The target is the transcriptional coactivator p15 (PC4) C-terminal domain-containing protein from Autobranchia.

Target sequence: MSSTQCSLELGNERYIQACTLKNGERRVDIREWKSTENCQFPTKKGISLPLQLFKTLTLSTDLIDTALAKKEELNYHVGANIFISVKSDSPCVNIRKYWKPENEENLVPTKKGICLRPLEYGKLKSHLSSIEKAFPELETTEPCFLQEDHQNQLGMLRCAVCNPQEYQNW

Starting minibinder: MEKKLTKEEQRAALALWKAIKDLVFNGIPAKDEELREHIRSAFPSEKELDEFIDRVDKAQKSKGFVEGNFKLYRELIEYKRRR

Backbone model:
Amino acid sequence: MSSTQCSLELGNERYIQACTLKNGERRVDIREWKSTENCQFPTKKGISLPLQLFKTLTLSTDLIDTALAKKEELNYHVGANIFISVKSDSPCVNIRKYWKPENEENLVPTKKGICLRPLEYGKLKSHLSSIEKAFPELETTEPCFLQEDHQNQLGMLRCAVCNPQEYQNW
Amino acid sequence: MEKKLTKEEQRAALALWKAIKDLVFNGIPAKDEELREHIRSAFPSEKELDEFIDRVDKAQKSKGFVEGNFKLYRELIEYKRRR
Repeated sequence: MSSTQCSLELGNERYIQACTLKNGERRVDIREWKSTENCQFPTKKGISLPLQLFKTLTLSTDLIDTALAKKEELNYHVGANIFISVKSDSPCVNIRKYWKPENEENLVPTKKGICLRPLEYGKLKSHLSSIEKAFPELETTEPCFLQEDHQNQLGMLRCAVCNPQEYQNW
Repeated sequence: MEKKLTKEEQRAALALWKAIKDLVFNGIPAKDEELREHIRSAFPSEKELDEFIDRVDKAQKSKGFVEGNFKLYRELIEYKRRR
């Protein structure tokens, strides 16, 4: 059974949660929920991050903050076709999975994602330490960019997280 | 035992890694002022930061030298792990 180790409000029925899936895999879920008379249900507006990718998100806050403050574009591939983006004309932080149609060069967004308003993003930042306490293995989790075998072009291109499109030639 | 990177050093490494990915996947060279701002905390002095930025800038202006940027990235990581 999946379980939730902690659940922290982002506002507007949005939550960041430390979750353990049925197979024991640990994830950080950022998602909008919907309330009914008797209970809350998760919506499709959300993203479930493996700890490796969540670690990268926790290290990305300076990039995101700069883009928001300067109203600049940010479009950063975290891994596995999940992108963090900020548009210059919109004060929200989009965390979203993309996919590549076979007959097109450009990636297309999926429904798996959430666009956080500035206050919601601010609350996400304030909750990061609580998530890290819930999952202490985050301390030793290495994103791809810190792994020795990824620190060259060949290693980057062979990794399904860094290069999910499987490009082999440049 | 290798020295662990501080959180600030990890953030600087991420910023440089992103600059490398932008170059590798999109052909977009780093903007020096933006990169400097994000990696400054990993350097003990402005002089060392300036020298490193100069090397990044030269590597990105060289044709086909994506490998050169990866070498600089590995130097940053290795340098910090030994201090």

Every structure and binding outcome here is computed, and none has been measured.

The first mutant, Q10V/F70H, alters binder helices 1 and 4. Gln10 rests on target Leu59 and Leu146, and Phe70 on target Gln151, Asn152, Gln153 and Met156. Predicted affinity stands far below that of the reference, the best design so far and initially the starting one. No reliable pose emerges. Shortening one side chain and making the other more polar may weaken both patches, but the effects cannot be separated.

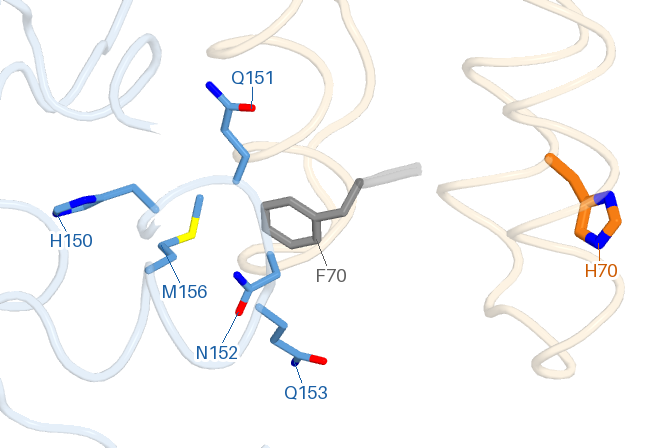
F70H, overlaid on the reference pose, with the old side chain gray, the new one orange, and target His150, Gln151, Asn152, Gln153 and Met156 blue. Throughout, dashed lines are the polar contacts of just the one model drawn; the description keeps to bonds found in a majority of the models.

L5Y/F25R/H38F replaces a loop leucine grazing target Leu146, a helix 1 phenylalanine against target Met156, Leu157 and Trp170, and a helix 2 histidine against target Asp62, Leu63 and Thr66. In simulations, this mutant binds far less favorably than the reference. Its placement is uncertain. A charge facing the hydrophobic Met156 patch could be costly, although the other edits may matter as much.

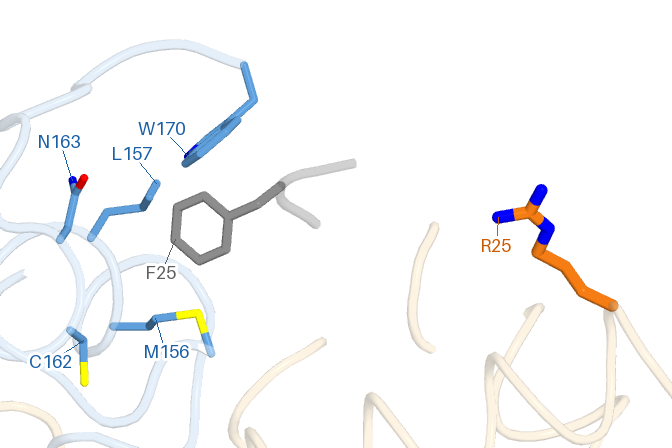
F25R, overlaid on the reference pose, near target Met156, Leu157 and Trp170.

R11K/D32P changes binder Arg11, which lies in helix 1 against target Leu59, and binder Asp32 in helix 2, which has no steady partner. In predicted binding, it is an improvement over the reference, and both edits are kept. Lys11 retains the packing and adds a salt bridge to target Asp62, though binder Glu8 now sits near that same negative charge. The shorter lysine may position its charge better. Pro32 stays off the interface but could stiffen the binder, so neither edit takes sole credit.

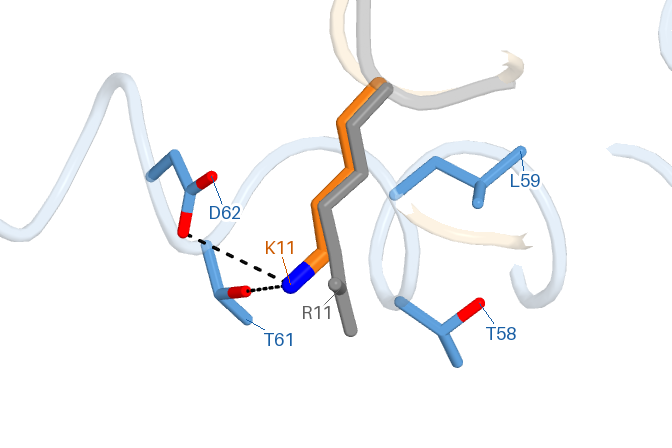
R11K beside target Leu59 and Asp62.

V66P replaces a helix 4 valine that touches target Gln153. Relative to the reference, computed binding improves, and the edit is carried forward. Proline touches the same residue, so the contacts do not explain the gain. Its ring may steady the backbone at the start of the helix.

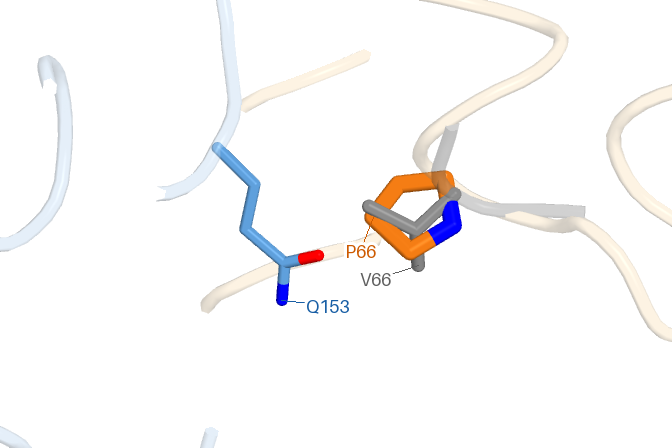
V66P beside target Gln153.

Y73K edits a helix 4 tyrosine that lies against target Phe145 and Gln151 and hydrogen-bonds to the Phe145 backbone. Modelled affinity falls well below that of the reference. Lysine only brushes those residues, the pose shifts, and binder Lys7 loses its salt bridge to target Glu132. Tyrosine probably anchors the helix by combining a broad ring with a hydrogen-bonding tip.

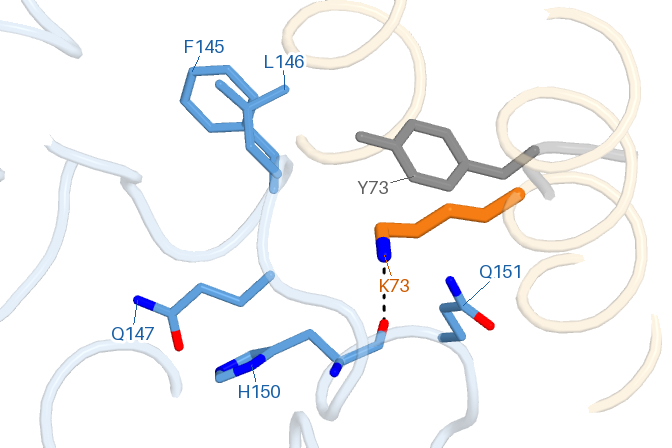
Y73K near target Phe145, Leu146 and Gln151.

P29L/K80M changes a loop proline and a helix 4 lysine, neither in steady contact with the target. The simulated mutant binds much less favorably than the reference. It finds no dependable pose, which direct contacts cannot explain. An effect on the binder's own shape is possible.

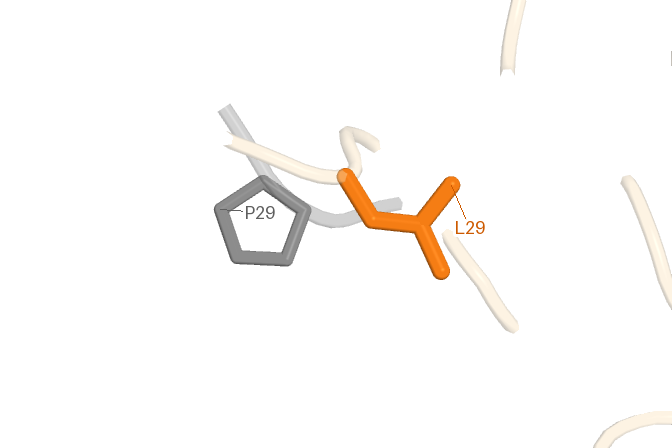
P29L, with no target residue close enough to draw.

K11F replaces the helix 1 lysine that touches target Leu59, hydrogen-bonds to Thr61 and pairs with Asp62. For predicted binding, this is a large step backward from the reference. The ring lies against target Asp62 and Leu63 without either polar interaction, and binder Lys7 loses its hold on target Leu59 and Glu132. Covering a carboxylate while removing its countercharge is likely unfavorable.

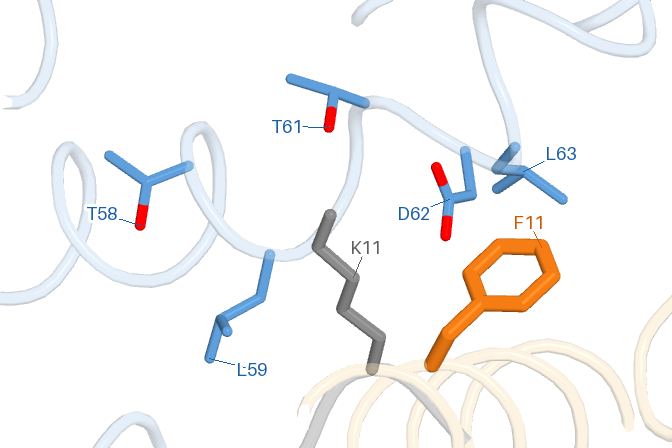
K11F among target Leu59, Thr61, Asp62 and Leu63.

A15L enlarges a helix 1 alanine that just reaches target Leu63. Against the reference, computed binding deteriorates sharply. Leucine settles onto Leu63, but binder His38 loses that contact, binder Glu37 its salt bridge to target Lys70, and binder Pro66 its contact with target Gln153. The extra bulk seems to pry other parts of the interface apart.

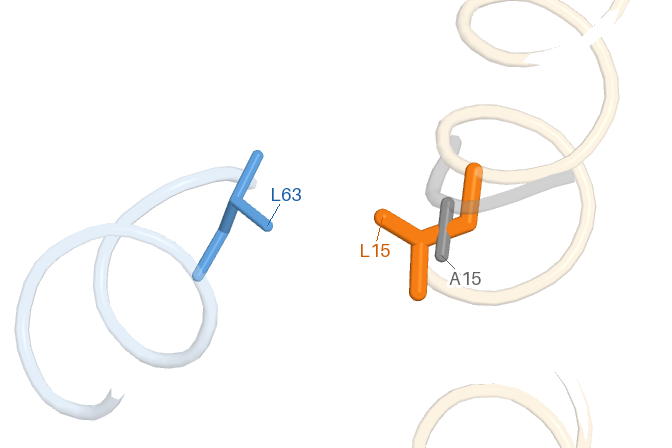
A15L beside target Leu63.

H38F now comes alone, replacing the helix 2 histidine that rests on target Leu63 and Thr66. Expected affinity stands far below that of the reference, with no trustworthy pose. This partly polar site may need a smaller, polar ring. The edit could also have contributed to the result for L5Y/F25R/H38F.

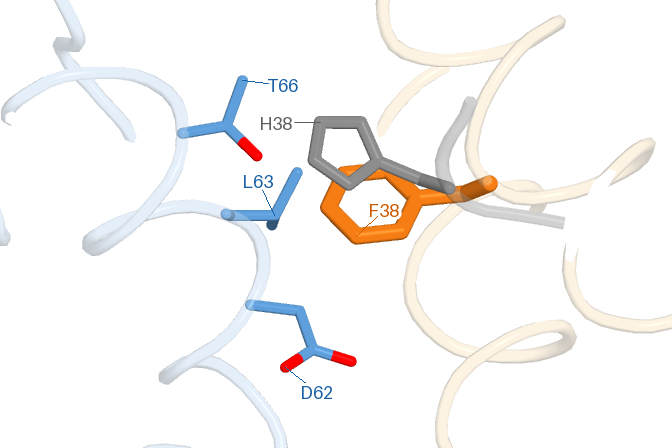
H38F near target Asp62, Leu63 and Thr66.

W17R/F70Y changes two binder aromatics: Trp17 in helix 1, against target Phe145, His150 and Met156, and Phe70, against target Gln151 to Gln153 and Met156. In simulations, the mutant binds far less favorably than the reference. Arg17 hydrogen-bonds to the target backbone at Phe145 and His150 but leaves Met156, while Tyr70 leaves target Gln151. The new hydrogen bonds apparently do not repay the lost packing, though neither edit is tested alone.

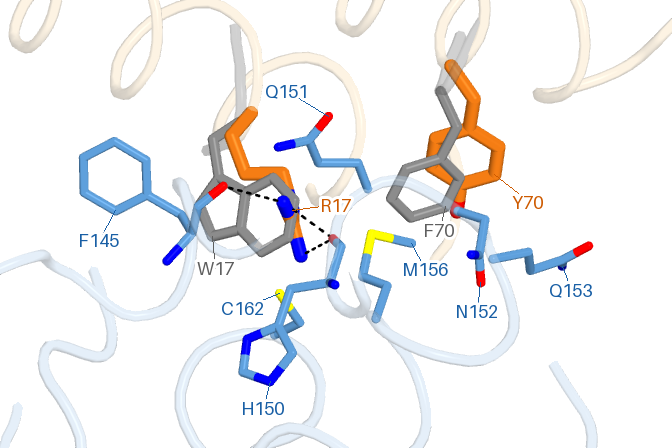
W17R/F70Y around target Phe145, His150, Gln153 and Met156.

K18Q/K21Q neutralizes two helix 1 lysines. Lys18 lies on target Tyr76, while Lys21 touches target Met156 and hydrogen-bonds to the backbone of target His77. In modelled binding, the pair is a major setback from the reference. No convincing pose remains to show why; the loss of positive charge or of lysine's long aliphatic stem may be responsible.

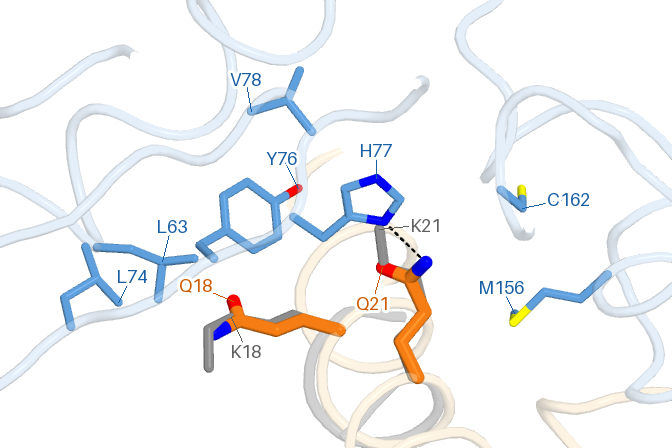
K18Q/K21Q near target Tyr76, His77 and Met156.

W17S/F25Y replaces the tryptophan against target Phe145, His150 and Met156, and the phenylalanine now against target Met156, Leu157, Asn163 and Tyr167. Relative to the reference, predicted binding deteriorates greatly. Ser17 keeps only target Phe145, Tyr25 moves to target Trp170, and binder Val24 slips off target Met156. Uncovering that methionine is a plausible cause, to which either edit may contribute.

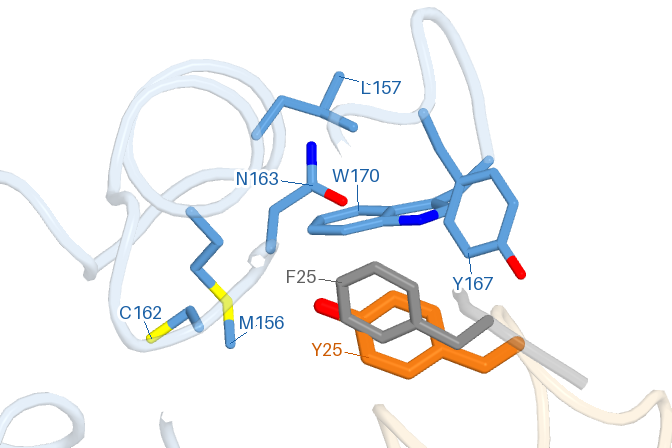
F25Y near target Met156, Leu157, Tyr167 and Trp170.

P29L/G64D/K80M repeats an earlier pair and adds an edit at a loop glycine; none of these binder residues steadily touches the target. Predicted affinity stands above that of the reference, and all three edits are kept. The new residues also lack steady contacts, so the interface offers no explanation. Because P29L/K80M fares badly against the same reference, G64D makes the difference in this combination, perhaps by restraining the loop before helix 4. Its effect alone is unknown.

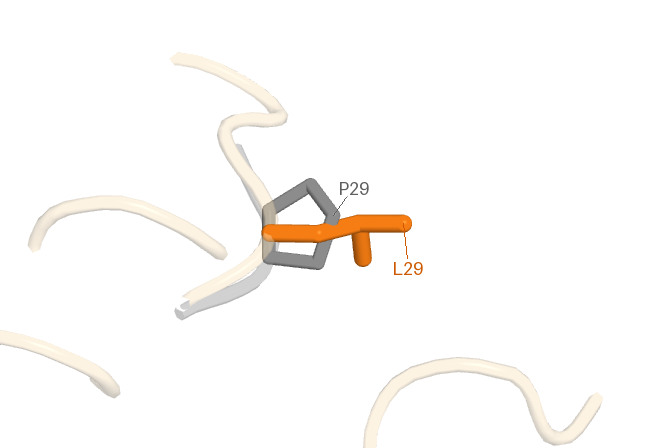
P29L in the triple mutant, with no target residue near enough to show.

K21L replaces the helix 1 lysine that meets the target's His77 backbone and Met156. The simulated mutant binds about as favorably as the reference, which stays unchanged. Leucine keeps the methionine contact without the hydrogen bond. Nearby packing rearranges, with binder Phe25 trading target Leu157 for Trp170. The hydrogen bond therefore appears dispensable.

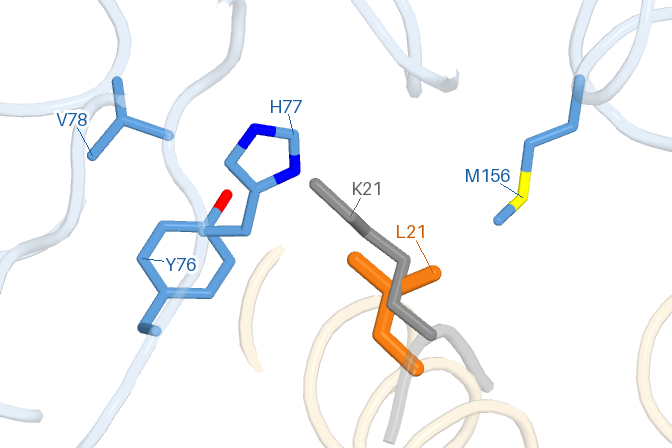
K21L beside target His77 and Met156.

K11M/W17H changes the helix 1 lysine paired with target Asp62 and the tryptophan against target Phe145, His150 and Met156. In computed binding, it is a long step backward from the reference. The mutant cannot be placed with confidence. Removing the charge and shrinking the ring may both hurt, in keeping with earlier mutants at these positions.

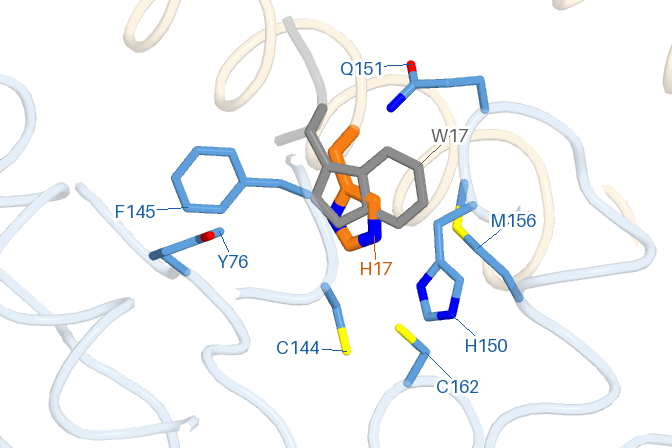
W17H near target Phe145, His150 and Met156.

K21N/F65D edits the lysine touching target His77 and Met156, together with a loop phenylalanine that has no steady partner. Predicted binding remains essentially unchanged from the reference, and neither edit is kept. Asn21 touches target Met156 without the His77 hydrogen bond, while binder Glu67 gains one to the backbone of target Gln153. Position 21 again looks tolerant, although compensation is possible.

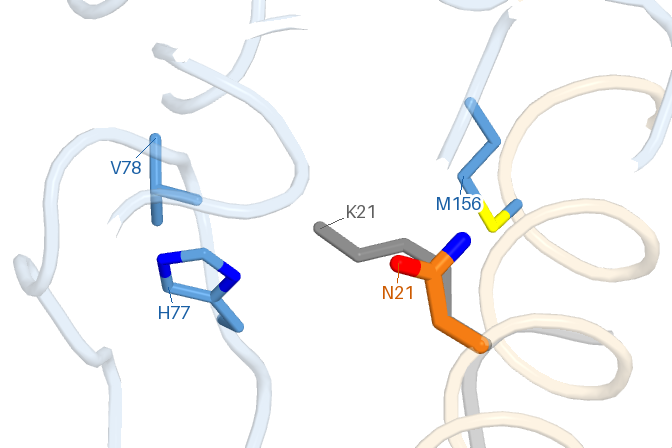
K21N beside target His77, Val78 and Met156.

The best design carries R11K/P29L/D32P/G64D/V66P/K80M. It is predicted to bind far better than the starting minibinder, with a confidently modelled interface.

Final sequence: MEKKLTKEEQKAALALWKAIKDLVFNGILAKPEELREHIRSAFPSEKELDEFIDRVDKAQKSKDFPEGNFKLYRELIEYMRRR

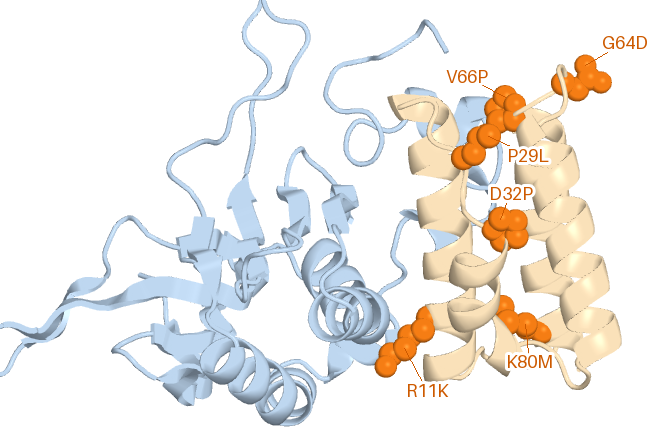
The final complex, with the target pale blue, the binder pale orange, and side chains that differ from the start as orange spheres.

The predictions favor a binder that covers the target's Phe145 and Met156 region with large aromatics: Trp17 and Phe25 from helix 1, and Phe70 and the hydrogen-bonding Tyr73 from helix 4. Of these, only Tyr73 is tested alone. Binder Leu14, never edited, extends the hydrophobic surface to target Leu59, Leu63 and Tyr76. Around this core, the favored binder has lysine at position 11 facing target Asp62, a small residue at 15 and histidine at 38. It also keeps salt bridges from Lys4, Lys7 and Glu37 to target Glu139, Glu132 and Lys70, respectively.

Binder position 21 accepts lysine, leucine or asparagine, whereas Lys18 is safer retained. Proline at 66 is favored, and edits away from the interface can help, depending on their combination. The predictions disfavor added bulk at 15, phenylalanine at 11 or 38, and mutants that exchange the core aromatics for smaller or charged side chains.